Researcher: The target is a HAD family hydrolase from Bacillota.

Target sequence: MKVIFLDVDGVLNSQQLFEKSEDAQLISVDEENIKNLKKVVDATGAKIVLSSSWRYGWAEHSDAVQDWCQILVDILAKYDLKIIDKTEYLSSGRREDEIKDWLDKCEEKIEGFVILDDGDYEWHRHGFDKHLVKTDFCTGGLRAEDADRAIRILNKKRLFSFFRKY

Starting binder: GKKFSDKVLRYLAKIVGFHIKFGLDHGFDDLLEDTAKQLRSFFKFQGVSEDVINDLMSELDFEELKSYSEKEIAEKVFSLFKEANSQ

Predicted structure:
Amino acid sequence: MKVIFLDVDGVLNSQQLFEKSEDAQLISVDEENIKNLKKVVDATGAKIVLSSSWRYGWAEHSDAVQDWCQILVDILAKYDLKIIDKTEYLSSGRREDEIKDWLDKCEEKIEGFVILDDGDYEWHRHGFDKHLVKTDFCTGGLRAEDADRAIRILNKKRLFSFFRKY
Amino acid sequence: GKKFSDKVLRYLAKIVGFHIKFGLDHGFDDLLEDTAKQLRSFFKFQGVSEDVINDLMSELDFEELKSYSEKEIAEKVFSLFKEANSQ
């Protein structure tokens, strides 16, 4: 299985989206970013795991999804994209630990994974630097070139654990 | 530091306000801690010094906010973003 750990703010939205939004409606997801995410999924078959603060509003069963998170789910579904799971909140509060926890608990073989996130977390602590596509809230979130990098990461054969960092 | 329009800051404040209200209502202390870390990072991105960040975060009293509506929390957070933007 190939996995995308998906952040939302600064990945599927950006300063550019919010500058053009109407104040009367909460438009928090940019379809241009979603098209770039679709490019990654179509090219790799990767499954989407939500690692964002948005994960508190998401649930596997659609009747438990919070209304504001339903906007994300509906836009993803328009492009045949589905969130299959979310990371747990750990007492450490560290995004890199929460992603590591999900990977450690996963019963399926992980053939590759990528992290789509704009945050300055301590990615090196688990050797995640080589799995990160760092986006930028100020320059449009997940861009086409970011999608190309994500595809290369997901399809890249890694050396055995002897050479991998945590 | 980066300056943001009131439209962007208000939109971000709505998202933060939701996470704070949801965390307070359900006793999710780790969500509140994560939200506080993200707020500090955003203030730093706005170009605010660590001393000013500490002052801004001291104005965000979660015990007081327990009685606030989601909208009231968002307005409080927006005021902090505006204060940071003026630094």
């Amino acid at each position: 299985m190939k996995v995308i750990f998906l952040d939302v703010d600064g990945v599927l939205n950006s300063q550019q989206l919010f500058e053009k939004s109407e104040d009367a409606q909460l438009i928090s997801v940019d379809e241009e970013n979603i098209k770039n995410l679709k490019k990654v999924v179509d090219a790799t078959g990767a499954k989407i795991v939500l690692s964002s603060s948005w994960r508190y509003g998401w649930a596997e069963h659609s009747d438990a999804v919070q209304d504001w998170c339903q906007i994300l789910v509906d836009i993803l579904a328009k492009y045949d994209l589905k969130i299959i799971d979310k990371t747990e909140y750990l007492s450490s509060g560290r995004r890199e630990d929460e992603i590591k926890d999900w990977l450690d608990k996963c019963e399926e073989k992980i053939e590759g994974f990528v992290i789509l996130d704009d945050g300055d977390y301590e990615w090196h602590r688990h050797g995640f630097d080589k799995h990160l596509v760092k986006t930028d809230f100020c320059t449009g979130g997940l861009r086409a070139e970011d999608a190309d990098r994500a595809i290369r990461i997901l399809n890249k054969k890694r050396l055995f654990s002897f050479f991998r960092k945590y | 530091g980066k300056k943001f329009s009131d439209k962007v800051l208000r939109y971000l404040a709505k998202i933060v306000g939701f996470h704070i209200k949801f965390g307070l209502d359900h006793g999710f202390d780790d969500l509140l801690e994560d939200t506080a870390k993200q707020l500090r990072s955003f203030f730093k991105f706005q170009g605010v010094s660590e001393d000013v960040i500490n002052d801004l975060m001291s104005e965000l009293d979660f015990e007081e906010l327990k009685s606030y509506s989601e909208k009231e929390i968002a307005e409080k957070v927006f005021s902090l973003f505006k204060e940071a933007n003026s630094q």

Modeller: All structures and effects here are computed predictions, and none has been confirmed by experiment.

Researcher: The first design mutates the binder with K7R, L31I and D34N. What do the original residues touch?

Modeller: K7 hydrogen-bonds to the backbone of target E19 and S21. L31 rests against target Y56 and Y89, and D34 against Y89. Predicted binding is weaker, with no reliable placement to show which mutation is responsible. The starting binder remains the template.

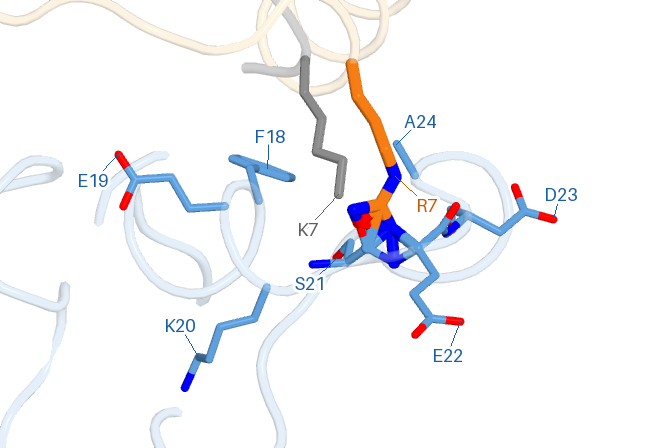
K7R near target E19 and S21, with the old side chain gray, the new one orange and target residues blue. Throughout, dashed lines are the polar contacts of just the one model drawn; the text counts only contacts that most of the models share.

Researcher: What about I15R, in the first helix?

Modeller: I15 only grazes target D9. The mutation is predicted to improve binding and enters the template. Arginine forms a salt bridge with D9, hydrogen-bonds to target S53 and lies against W54 and W68. Its length and charge probably suit an acid flanked by aromatic rings.

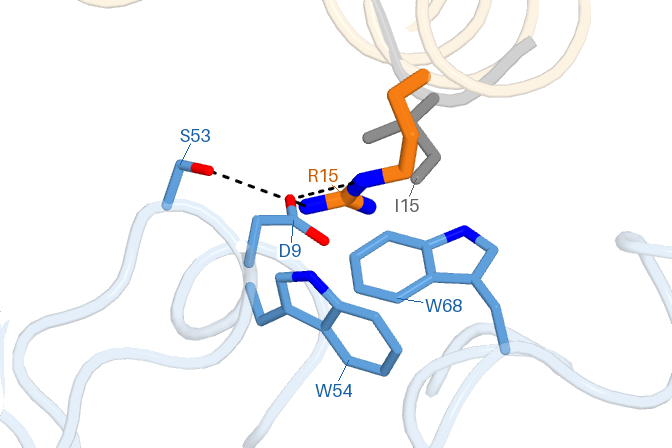
I15R with target D9, S53, W54 and W68.

Researcher: And F18G in the same helix?

Modeller: Binder F18 leans on target W68. This design is less likely to bind, by the model, and has no dependable pose. Glycine removes the ring and may also loosen the helix.

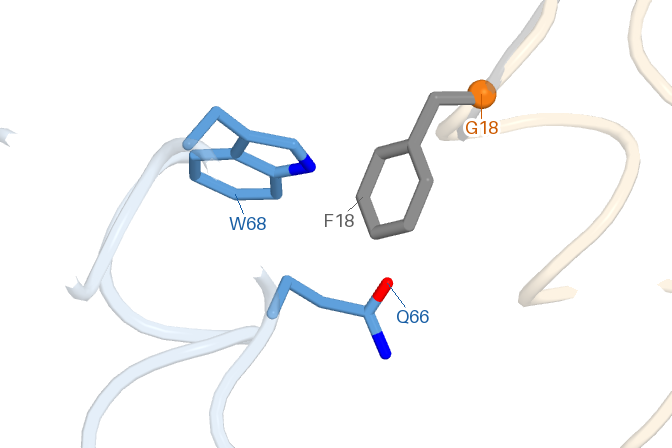
F18G overlaid on the template's pose, near target Q66 and W68.

Researcher: Suppose R15I comes with D30E and D34E.

Modeller: R15 holds the salt bridge to target D9. In the second helix, D30 brushes target Y56 and S91, and D34 brushes G93. The design comes out behind in the prediction, without a clear placement. Losing the bridge may contribute, but the mutations cannot be separated.

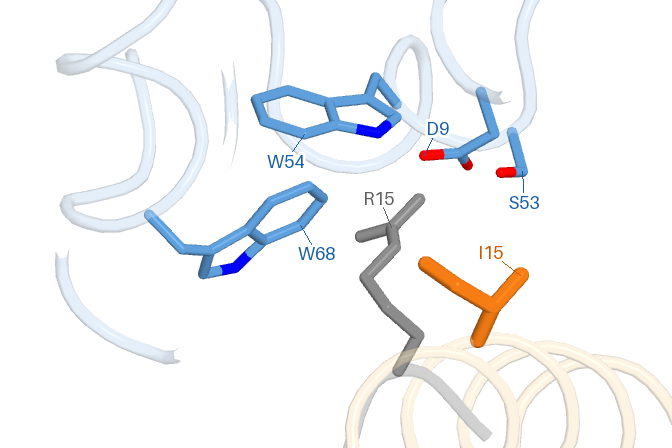
R15I with target D9, S53, W54 and W68.

Researcher: How about R15F with F28N?

Modeller: R15 again links target D9, S53 and the tryptophans, while loop residue F28 has no lasting partner. The predicted effect is negative, and the pose is uncertain. Phenylalanine cannot replace arginine's polar bonds, though F28N could also matter.

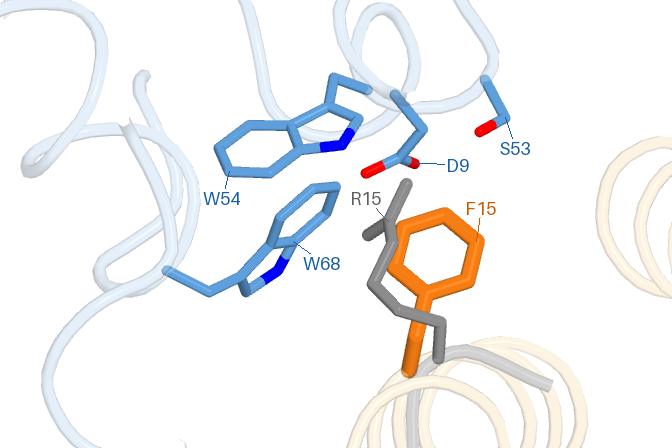
R15F with target D9, S53, W54 and W68.

Researcher: What does Y11H do together with R15I?

Modeller: Y11 hydrogen-bonds to target D9, the partner of R15, and touches target F18 and S28. Predicted binding is much stronger, making this the template. The binder shifts: H11 meets target F18 and S21, I15 meets F18 and S28, and binder V8 and L12 gain contact with F18, L12 also with F137. Only Y11H distinguishes this design from the start, so histidine earns that gain, perhaps because its smaller ring lets the helix settle against target F18.

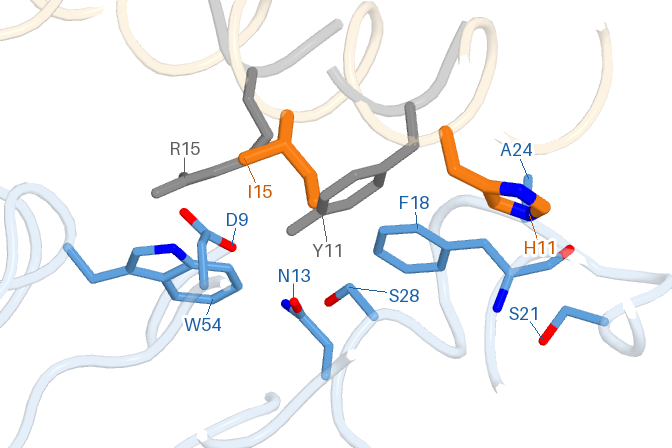
Y11H and R15I with target D9, F18, S21 and S28.

Researcher: Next, D34E with Q46L?

Modeller: D34 is only loosely near target S53, Y89 and R95, and Q46 has no regular partner. The design is more likely to bind, by the model, and both mutations are kept. E34 touches S53 and forms salt bridges with target R55 and R95, while L46 stays unengaged. Glutamate's extra reach is the likely explanation, though it is not isolated.

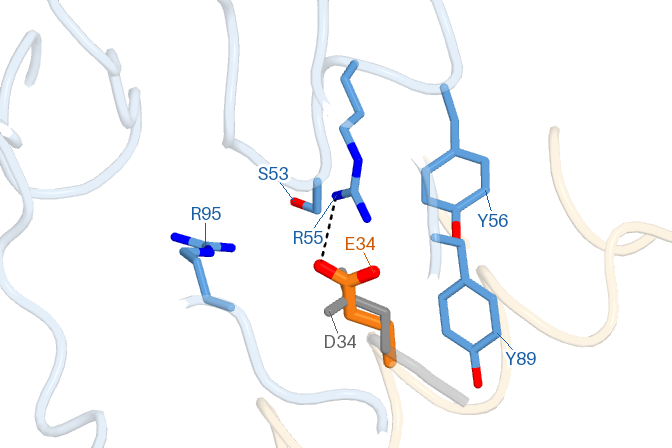
D34E with target S53, R55, Y89 and R95.

Researcher: What happens with H11F, K14E and H19F?

Modeller: H11 touches target F18 and hydrogen-bonds to the E22 backbone. K14 skims target D23 and A24, and H19 hydrogen-bonds to target S53 beside W54. Predicted binding is far weaker, with no trustworthy pose. The phenylalanines cannot make those bonds, and E14 may repel D23.

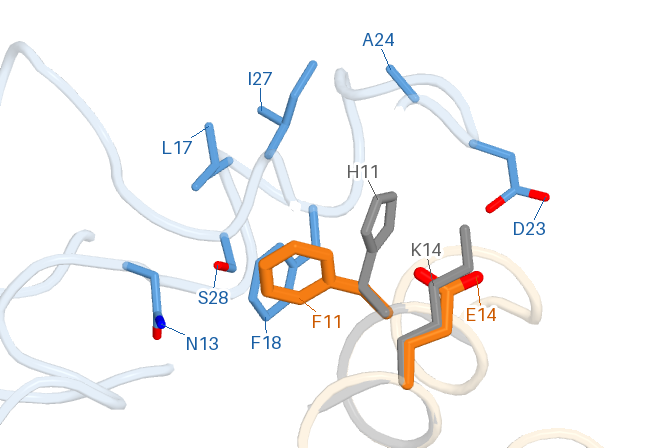
H11F and K14E overlaid on the template's pose, near target F18, D23 and A24.

Researcher: And F4L, F22V, D30E and E34M together?

Modeller: F4 sits against target Q15, F137 and C138, and F22 against Y56, Q66 and W68. D30 touches target Y56 and Y89, and E34 pairs with the arginines. The design falls far behind in the prediction and finds no settled position. Removing rings and a charge probably weakens several patches at once.

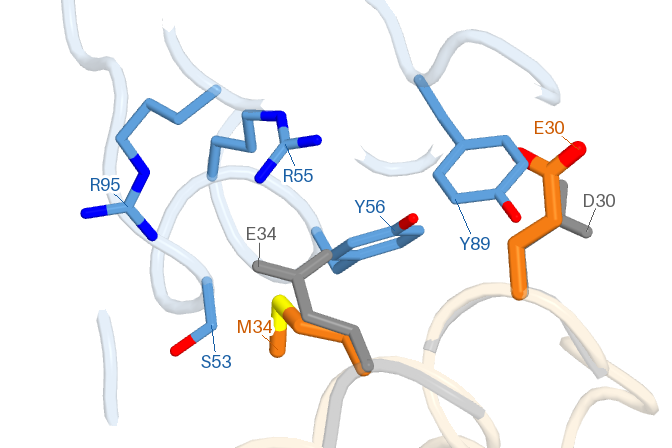
E34M and D30E overlaid on the template's pose, near target R55, Y56, Y89 and R95.

Researcher: How do S5H, H11Y and F22S fare?

Modeller: S5 hydrogen-bonds to target E19, H11 sits by target F18, and F22 covers Y56 and W68. The predicted effect is strongly negative, leaving the placement unresolved. Restoring tyrosine plausibly undoes the earlier gain, and serine offers little surface to those rings.

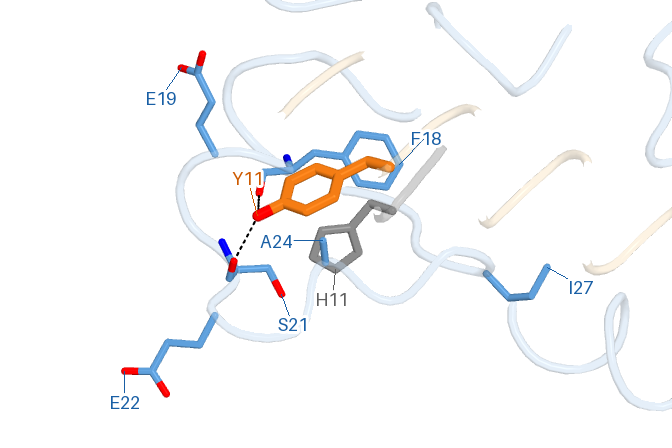
H11Y with target F18, S21 and E22.

Researcher: What about V8L, L12Y and I15M?

Modeller: All the original residues touch target F18, with V8 and L12 also meeting F137. The mutations are predicted to impair binding greatly. The binder sits differently, with L8 on target L26, Y12 just reaching S28, and M15 on W54 and W68. The larger side chains may not fit around target F18.

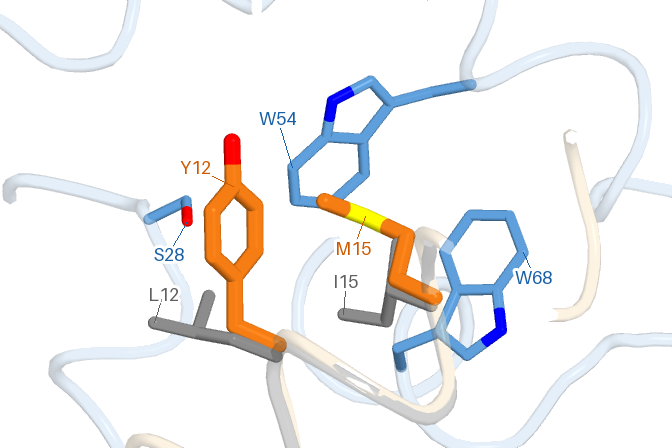
I15M and L12Y near target S28, W54 and W68, with the old binder overlaid on the new pose.

Researcher: Take S5V with E34M.

Modeller: S5 bonds to target E19, and E34 to R55 and R95. This design is much less likely to bind, by the model, and cannot be placed reliably. Both replacements are nonpolar, so either lost pairing could matter.

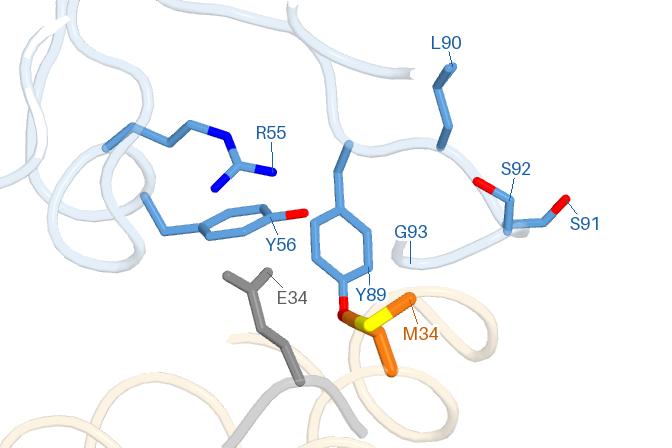
E34M near target R55, Y56 and Y89.

Researcher: And H11N with H19G?

Modeller: H11 lies against target F18, and H19 against S53 and W54. Predicted binding is much weaker. N11 still touches target F18 and hydrogen-bonds to the backbone there and at S21. G19 loses its partners, however, and binder F18 leaves target W54, which points tentatively to the glycine.

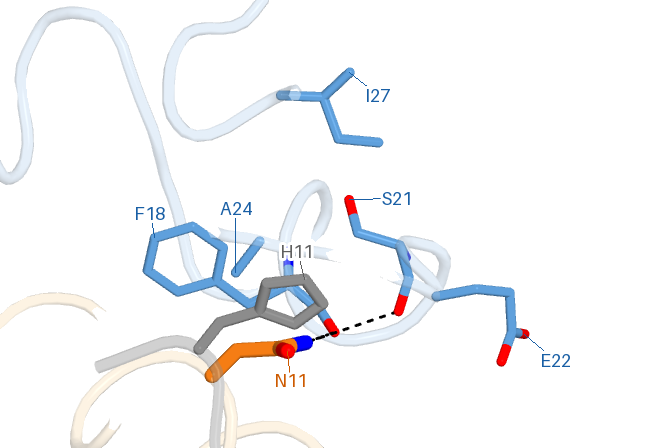
H11N with target F18, S21 and A24.

Researcher: What does H19S do alone?

Modeller: It replaces the ring that contacts target S53 and W54. The design comes out far behind in the prediction, with no credible pose. Serine can hydrogen-bond but is short, suggesting that this position needs bulk.

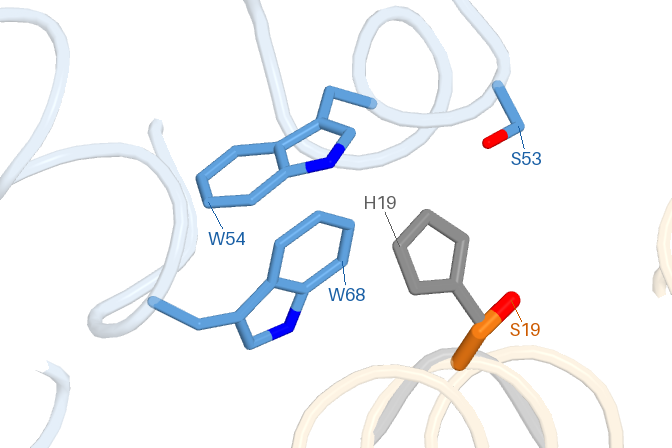
H19S overlaid on the template's pose, near target S53, W54 and W68.

Researcher: Then F18R, H19F and D30E?

Modeller: Binder F18 touches target L26, W54 and W68, H19 bonds to S53, and D30 meets Y56 and Y89. The predicted effect is positive, and this becomes the template. F19 spans target S53, W54 and W68, R18 retains L26 and W68, and E30 keeps both tyrosines. Binder E34 and Q38 now hydrogen-bond to S53, although E34 loses target R95 and I15 loses W54. A ring at 19 seems to suit the tryptophans, so the earlier setback involving H19F may have come from its companions. No mutation here is isolated.

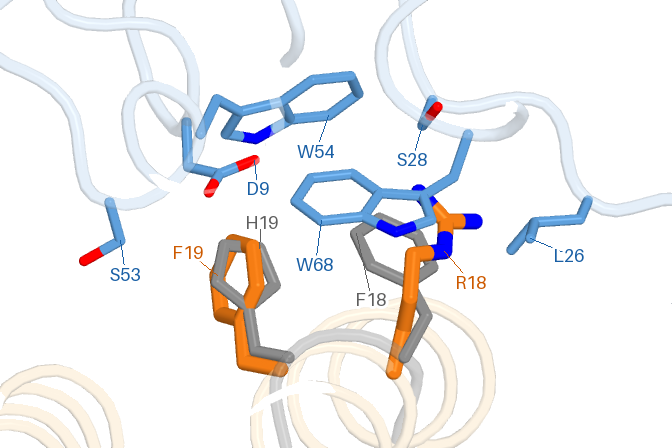
H19F and F18R with target L26, S53, W54 and W68.

Researcher: How about F4L, F22Y and L31M?

Modeller: F4 contacts target Q15, F137 and C138, F22 contacts Y56, Q66 and W68, and L31 rests on Y56. These mutations are predicted to impair binding. L4 scarcely reaches Q15 and F137, and both Y22 and binder E30 lose Y56. M31 adds W68 and E34 regains target R95, but that apparently fails to offset the thinner packing.

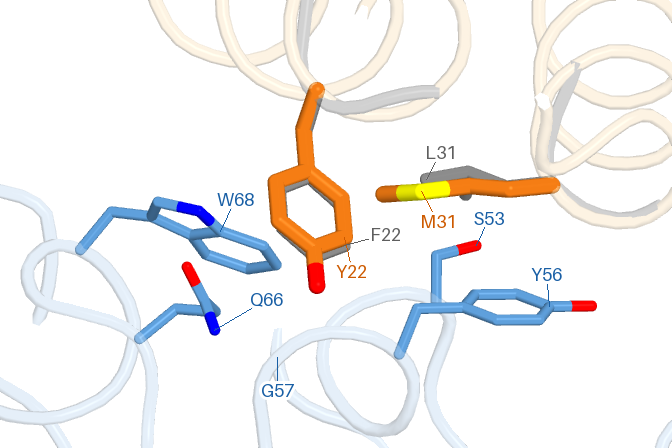
F22Y and L31M with target Y56, Q66 and W68.

Researcher: And D29T, A36S, L39I and F45S in the second helix?

Modeller: Only F45 has a steady partner, target C138. The design comes out ahead in the prediction and is kept. None of the new residues holds a target contact. Elsewhere, binder F28 and the L31 backbone engage target Y56, while K7 loses target F18 and E33 loses Y89. The helix may sit differently, but the contacts do not explain the gain.

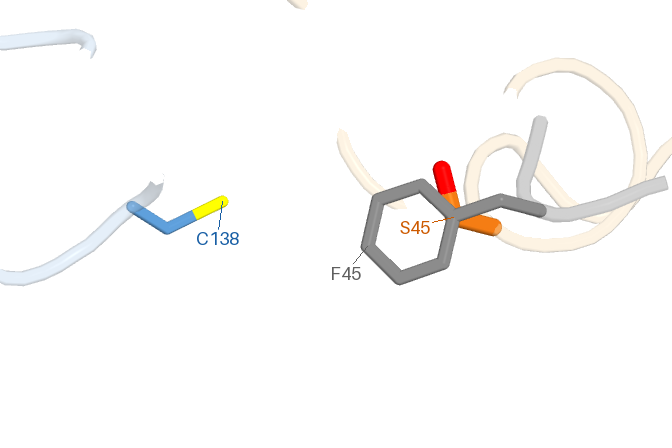
F45S near target C138.

Researcher: Which design is best overall?

Modeller: That one, with a confidently modelled interface and much stronger predicted binding than the start. It carries Y11H, F18R, H19F, D29T, D30E, D34E, A36S, L39I, F45S and Q46L.

Its sequence: GKKFSDKVLRHLAKIVGRFIKFGLDHGFTELLEETSKQIRSFFKSLGVSEDVINDLMSELDFEELKSYSEKEIAEKVFSLFKEANSQ

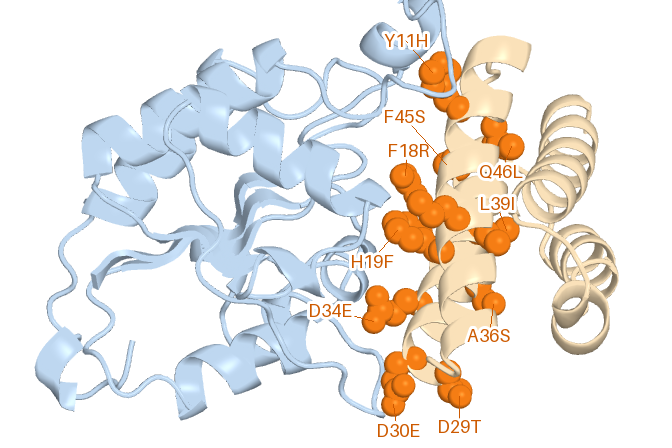
The final complex, with the target pale blue, the binder pale orange and side chains that differ from the start as orange spheres.

Researcher: What does this target want from a binder?

Modeller: Around target F18 and F137, the predictions favor phenylalanine at binder position 4, modest hydrophobic side chains at 8, 12 and 15, and histidine rather than tyrosine at 11. Binder S5 and K7 supply hydrogen bonds to target E19.

Target W54, Y56 and W68 appear to want substantial side chains: rings at binder positions 19 and 22, phenylalanine or arginine at 18, and F28 and L31 against Y56. Glutamate at 34 reaches target R55 and S53, though it also lies near the like-charged E98.

The predictions argue against glycine at 18 and small residues at 19, each tested alone. More tentatively, since these came in combinations, they disfavor shrinking 4 or 22, enlarging 8 and 12, and putting nonpolar residues at 5 or 34.